# Mutating a nanobody against YdbP

The target was the thioredoxin-like protein YdbP from Sporolactobacillus.

Target sequence: MKAIETAEEFKEVTGQPKTVIIKFETTWCPDCKRLNTYVDDIVKDFSFEWFSADRDKFPDLSEKYQVLGIPSLLAFRNGEKTAHLRADDKSPDEIREYLKTIEA

Starting nanobody, numbered sequentially along the chain: QVQLQESGGGLVQPGGSLRLSCAASGSIYRANSMGWYRQTPGNQRELVATISSNGYISYADSLKGRFTISRENAENTVYLQMNSLKPEDTAIYYCKYLVRTENLDVDFYWGQGTQVTVSS

Backbone model:
Amino acid sequence: MKAIETAEEFKEVTGQPKTVIIKFETTWCPDCKRLNTYVDDIVKDFSFEWFSADRDKFPDLSEKYQVLGIPSLLAFRNGEKTAHLRADDKSPDEIREYLKTIEA
Amino acid sequence: QVQLQESGGGLVQPGGSLRLSCAASGSIYRANSMGWYRQTPGNQRELVATISSNGYISYADSLKGRFTISRENAENTVYLQMNSLKPEDTAIYYCKYLVRTENLDVDFYWGQGTQVTVSS
Repeated sequence: MKAIETAEEFKEVTGQPKTVIIKFETTWCPDCKRLNTYVDDIVKDFSFEWFSADRDKFPDLSEKYQVLGIPSLLAFRNGEKTAHLRADDKSPDEIREYLKTIEA
Repeated sequence: QVQLQESGGGLVQPGGSLRLSCAASGSIYRANSMGWYRQTPGNQRELVATISSNGYISYADSLKGRFTISRENAENTVYLQMNSLKPEDTAIYYCKYLVRTENLDVDFYWGQGTQVTVSS
């Protein structure tokens, strides 16, 4: 999963006319590490493009999109957030249920 | 915020029937999936039944034929008809919804639980 390195890159990938999933996380977060043990299997099952963003590196984005917990899975299309899941206490099946609610 | 409340639990004799319902209130744009889980002391909650927004139904294998899940979309209500109840069905029953709220947040919500007790 490619990590977003700049705010400009975030704007570019989320501005596309297709759905992009942004995984907000940090490197120190135990729940983020747990998600990362299985998230790649989930990514393979859906047609979305995925990126990660470090919440601590992008405090303005985290505030703008109300990323209060980590990890969080946000969907974007045409520059707008379209869905938001706090994933810190979710099972793999629950995350798959969430992703099924999102249009590609 | 979304709040769920179960009703219809109680004490019943073996072989009896109960109907559980779950009412949802709050800022609900869409309820996607609805389901029932149950929990005995010292154990994790186990799946009983789910029903998707498209009407697809899944039951735990051990409960097929005795329990029926249904939903009413206009009122965001889910039901569990429990027939031929056994002492092993004694548990706290919880409803669980996957909900999109009006501000685009999507999350799972649990009810407070209703006790079902099956004893002679």

Every structure, and every verdict on whether a mutation strengthened, weakened or maintained binding, came from computation rather than measurement.

## Lys96 to Ile, Phe108 to Tyr

In the starting nanobody, our first template, CDR3 residue Lys96 formed a salt bridge with target Glu94, while Phe108 lay against target Lys90, Glu94 and Glu97. The mutant scored far below the template. It had no reliable pose, so contacts could not show which mutation was responsible.

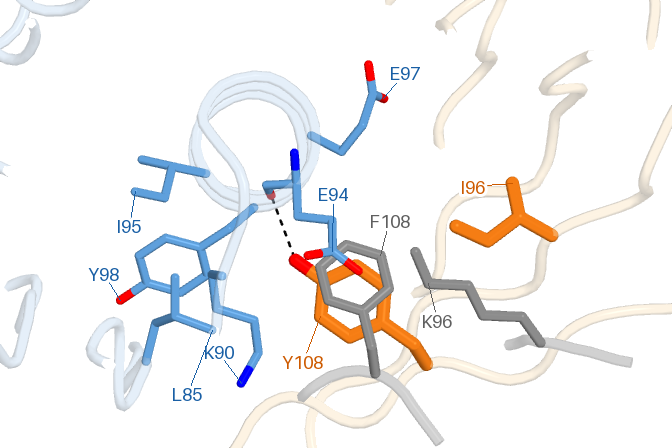
Lys96 to Ile and Phe108 to Tyr, with old side chains gray, new ones orange, and target residues, including Lys90, Glu94 and Glu97, blue. Throughout, dashed lines are the polar contacts of just the one model drawn; a bond that most other predictions lack is treated as absent in the text.

## Leu98 to Asn, Asp107 to Val

Also in CDR3, Leu98 rested on target Glu97, and Asp107 paired with target Lys90. This mutant fell well below the template and could not be placed with confidence. Losing a hydrophobic contact, a charge pair or both may have been the cause.

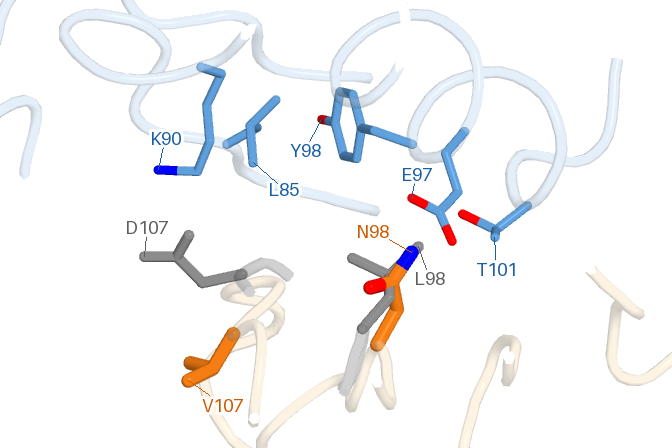
Leu98 to Asn and Asp107 to Val, with target Lys90, Glu97 and Tyr98.

## Val106 to Glu, Phe108 to Lys

Val106 of CDR3 touched target Tyr98 and hydrogen-bonded to target His84, backbone to backbone. Mutating it along with Phe108, the ring against target Glu94, gave a score far below the template's. No convincing pose emerged, perhaps because charged groups are costly to bury where hydrophobic ones had packed.

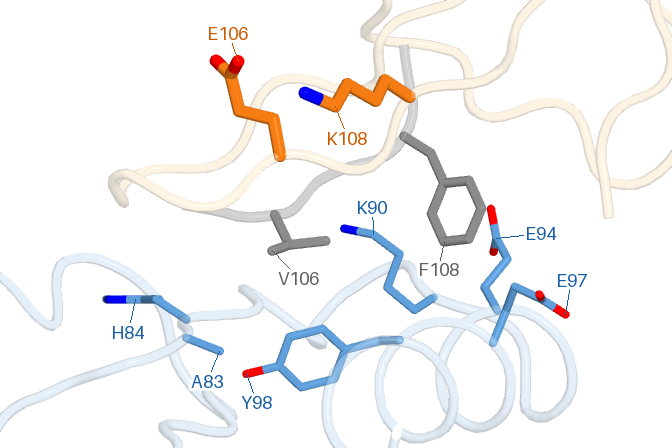
Val106 to Glu and Phe108 to Lys, with target His84, Glu94 and Tyr98.

## Arg100 to Lys, Asp107 to Pro

Arg100 of CDR3 donated a hydrogen bond to the backbone of target Thr82, and Asp107 bridged to target Lys90. The score dropped far below the template's, leaving the pose uncertain. Lysine has a shorter reach, and proline removes a charge while constraining the backbone; either could have hurt.

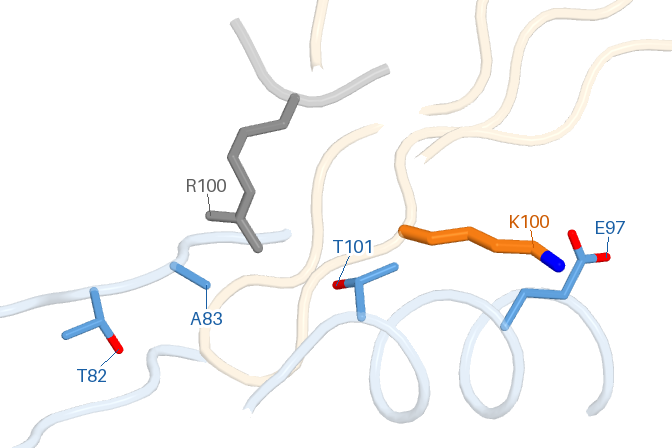
Arg100 to Lys, overlaid on the template's pose, with target Thr82 and Ala83.

## Asp107 to Arg, Phe108 to Arg

These binder neighbors both met target Lys90, one by charge and one by packing. With arginine at both, the mutant scored well below the template and lacked a dependable pose. Repulsion from that lysine was one plausible reason, and loss of the ring another.

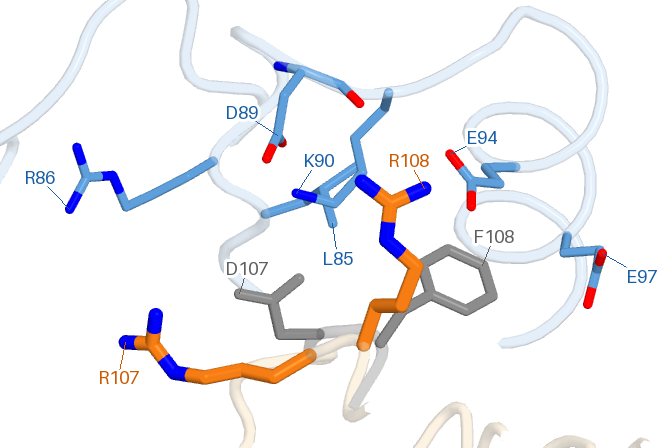
Asp107 to Arg and Phe108 to Arg, overlaid on the template's pose, with target Lys90 and Glu94.

## Leu104 to His, Asp105 to Leu

In CDR3, Leu104 leaned on target Thr82 and paired its backbone with target His84, which Asp105 only grazed. This mutant scored below the template. Its placement was unresolved, though polar histidine may have been a poor substitute for leucine's hydrocarbon surface.

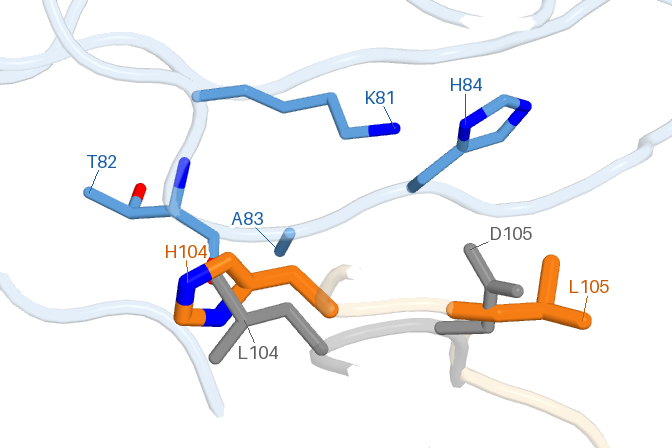
Leu104 to His and Asp105 to Leu, with target Thr82 and His84.

## Ala31 to Ile, Tyr56 to Arg

Neither Ala31 in CDR1 nor Tyr56 in CDR2 had a lasting contact with the target. The mutant scored above the template and took its place, carrying both mutations forward. The new side chains made no consistent contact either, so the interface did not explain the gain.

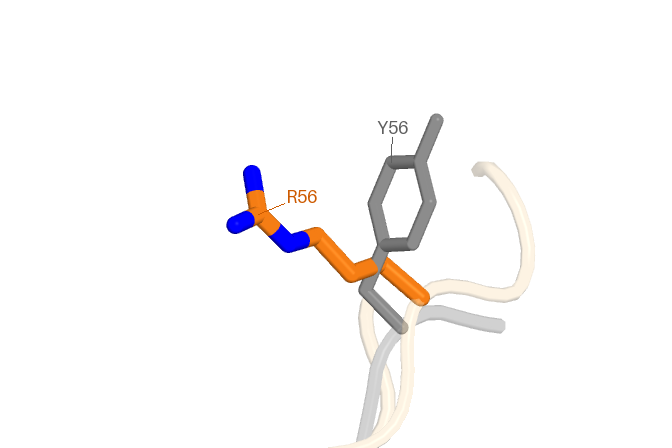
Tyr56 to Arg, with no target residue near enough to draw.

## Leu98 to Gly, Phe108 to Leu

Binder residues Leu98 and Phe108 both pressed against target Glu97, in a helix. Shrinking them put the mutant far below the new template, without a trustworthy pose. It probably lost packing surface, and glycine may also have loosened CDR3.

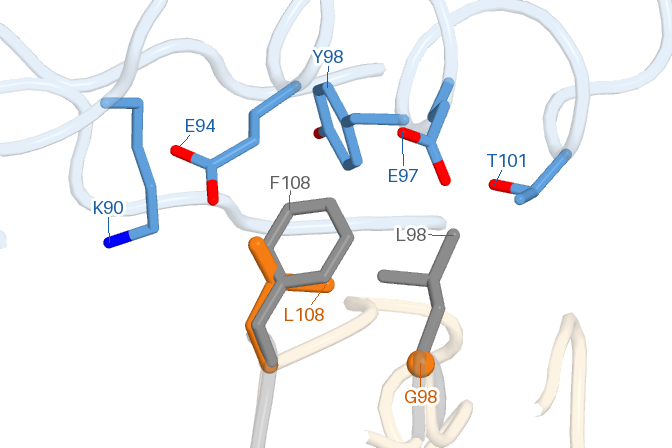
Leu98 to Gly and Phe108 to Leu, overlaid on the template's pose, with target Glu94, Glu97 and Tyr98.

## Ser33 to Thr, Leu104 to Ile

In this template, Ser33 of CDR1 just brushed target Glu97, while Leu104 still met target Thr82 and His84. The result was a score far below the template's. Thr33 hydrogen-bonded to Glu97 and Ile104 touched target Lys81 and Thr82, but the backbone bond to His84 was gone. That loss may have outweighed the new contacts.

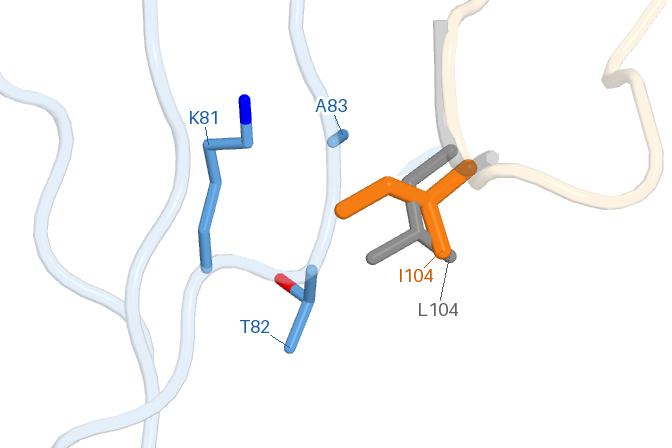
Leu104 to Ile, with target Lys81, Thr82 and Ala83.

## Asn32 to Gln, Phe108 to Ile

Asn32 of CDR1 sat against target Thr101, and Phe108 spanned target Lys90, Glu94 and Glu97. This pair landed well below the template, with no clear binding geometry. Isoleucine is hydrophobic too, hinting that the ring's shape mattered, although the longer glutamine could have contributed.

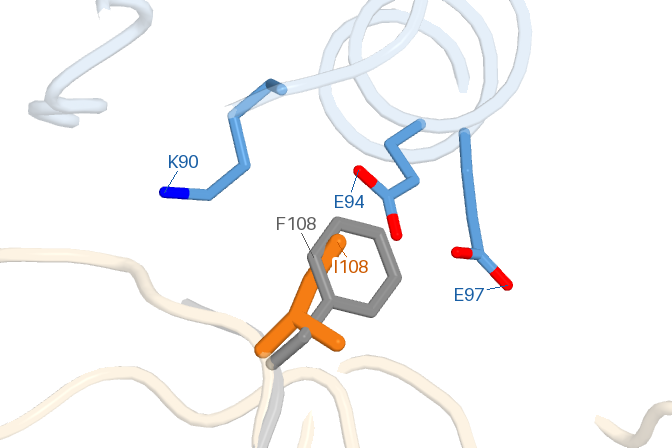
Phe108 to Ile, with target Lys90, Glu94 and Glu97.

## Ser33 to Thr, Lys96 to Gln

Here Ser33, lightly touching target Glu97, was mutated together with Lys96, the partner of target Glu94. The mutant scored far below the template. No pose was reliable enough to reveal why.

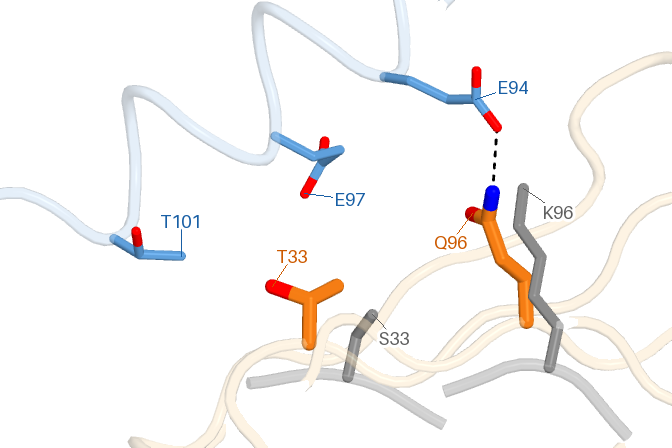
Ser33 to Thr and Lys96 to Gln, with target Glu94, Glu97 and Thr101.

## Arg100 to Tyr, Phe108 to Asp

Arg100 reached the backbone of target Thr82, while Phe108 covered target Glu94 and Glu97. Replacing them sent the score far below the template's. The pose was uncertain, but an aspartate facing those glutamates would be expected to trade packing for repulsion.

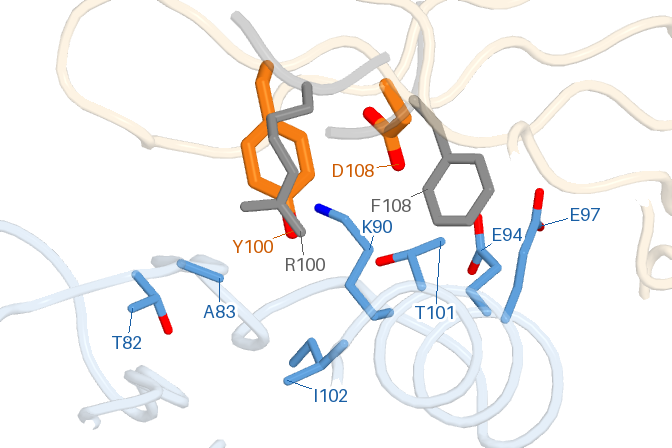
Arg100 to Tyr and Phe108 to Asp, with target Thr82, Glu94 and Glu97.

## Ser52 to Thr, Arg100 to Leu

Ser52 in CDR2 had no regular partner, whereas Arg100 bonded to target Thr82. The mutant came in well below the template and had no credible placement. Arginine's length and polar tip may have suited this spot, though its mutation was never tested alone.

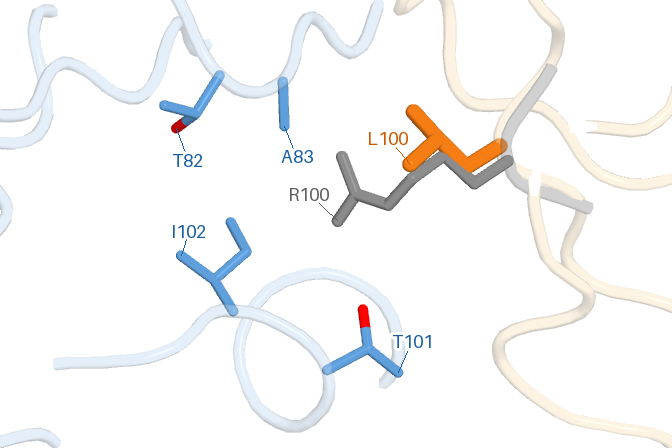
Arg100 to Leu, with target Thr82, Ala83 and Thr101.

## Lys96 to Asp, Asp105 to Gln

Lys96 held its salt bridge to target Glu94, and Asp105 made only glancing contact with target His84. This mutant scored far above the template and replaced it, so both mutations were kept.

The pose shifted. Gln105 now lay against His84, binder Ser33 packed against target Glu97, and framework Tyr37 touched Glu94 and hydrogen-bonded to Glu97. Meanwhile, the salt bridge and Arg100's bond to target Thr82 disappeared, and Asp96 sat near the likewise negative Glu97. The new fit presumably more than repaid these costs, but neither mutation could be credited separately.

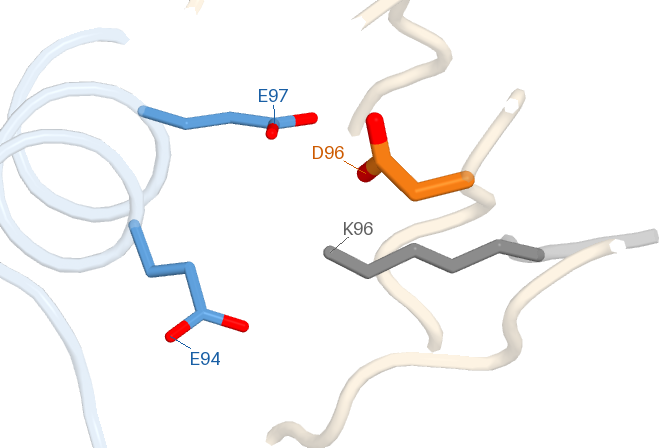
Lys96 to Asp, with target Glu94 and Glu97.

## Asp96 to Gly, Phe108 to Tyr

Asp96 faced the like charge of target Glu97, and Phe108 remained against target Lys90, Glu94 and Glu97. The mutant ended up far below the new template.

Gly96 made no stable contact. Tyr108 hydrogen-bonded to the Glu94 backbone but stopped packing against Glu97, which exchanged its hydrogen bond with binder Tyr37 for one with binder Thr50. Binder Arg56 and Ser58 also lost their packing against target Lys100. These rearrangements apparently cost more than any relief of repulsion returned.

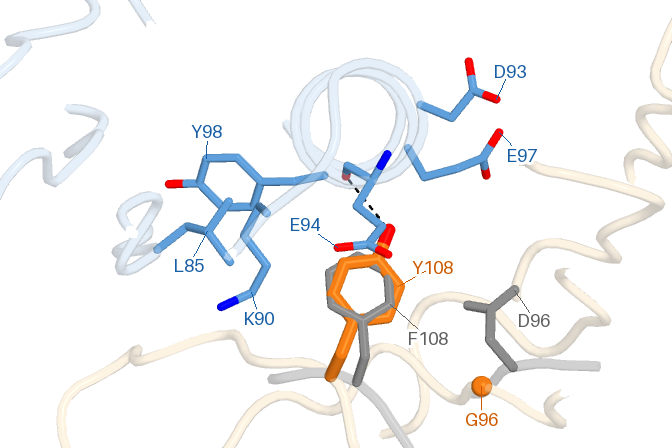
Asp96 to Gly and Phe108 to Tyr, with target Lys90, Glu94 and Glu97.

## Ser52 to Lys, Leu104 to Val

Ser52 now skimmed target Lys100 and Thr101, while Leu104 touched target Lys81 and Thr82 and bonded to the His84 backbone. The score fell far below the template's.

Lys52 packed against Lys100, and Val104 kept leucine's contacts while adding target Ala83. Other contacts appeared, including Arg100's bond to Thr82, yet binder Ser33 and Tyr37 both lost their hydrogen bonds to target Glu97. Releasing that glutamate may have been the penalty, as may bringing two lysines together.

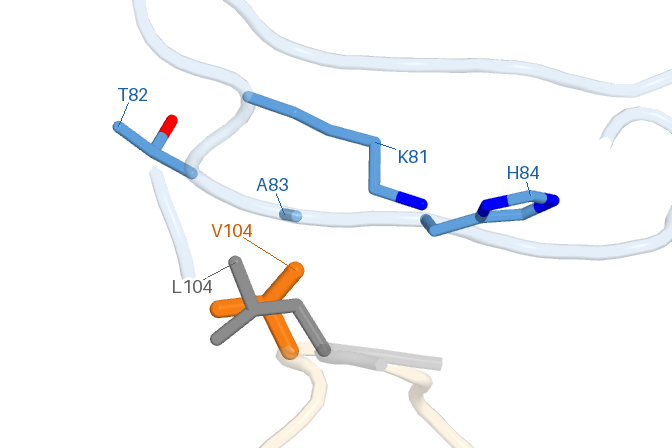
Leu104 to Val, with target Lys81, Thr82, Ala83 and His84.

## Ala31 to Ile, Tyr56 to Arg, Lys96 to Asp and Asp105 to Gln together

The best design carried these four mutations. It scored far above the starting nanobody, and its interface was predicted with confidence.

Final sequence: QVQLQESGGGLVQPGGSLRLSCAASGSIYRINSMGWYRQTPGNQRELVATISSNGRISYADSLKGRFTISRENAENTVYLQMNSLKPEDTAIYYCDYLVRTENLQVDFYWGQGTQVTVSS

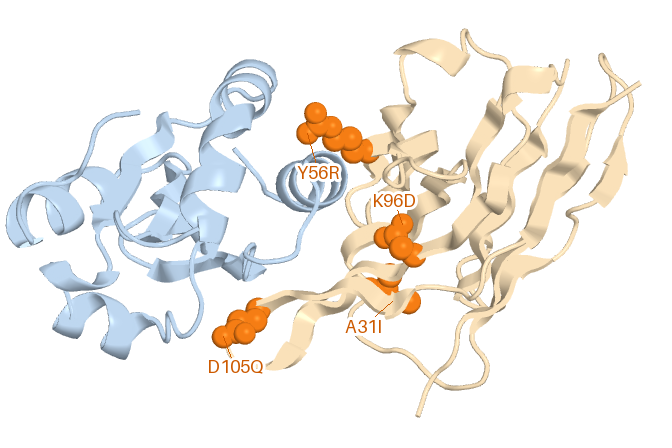
The final complex, with the target pale blue, the binder pale orange and the mutated side chains as orange spheres.

What did YdbP want from a binder? The predictions favored a CDR3 running along the target strand from Lys81 to Leu85. Hydrophobic Leu104 and Val106 paired their backbones with target His84, while neutral, polar Gln105 rested against it. Next came acidic Asp107 for target Lys90, and the plain aromatic ring of Phe108 across target Lys90, Glu94 and Glu97.

Along the target helix, they favored hydroxyls on binder Ser33 and Tyr37 bonding to Glu97, with hydrophobic Leu98 against target Tyr98. Binder Arg56 and Ser58 met target Lys100, Asn32 met target Thr101, and framework Leu47 and Trp110 covered target Asp93 and Glu94. Aspartate at binder position 96, alongside Gln105, was preferred even at the price of a salt bridge.

The predictions disfavored every mutant that replaced binder Phe108, Asp107, Leu104, Arg100 or Leu98, even conservatively, although each carried a second mutation. They also disfavored mutants that gained contacts while giving up backbone pairing with target His84 or the bond from Tyr37 to target Glu97.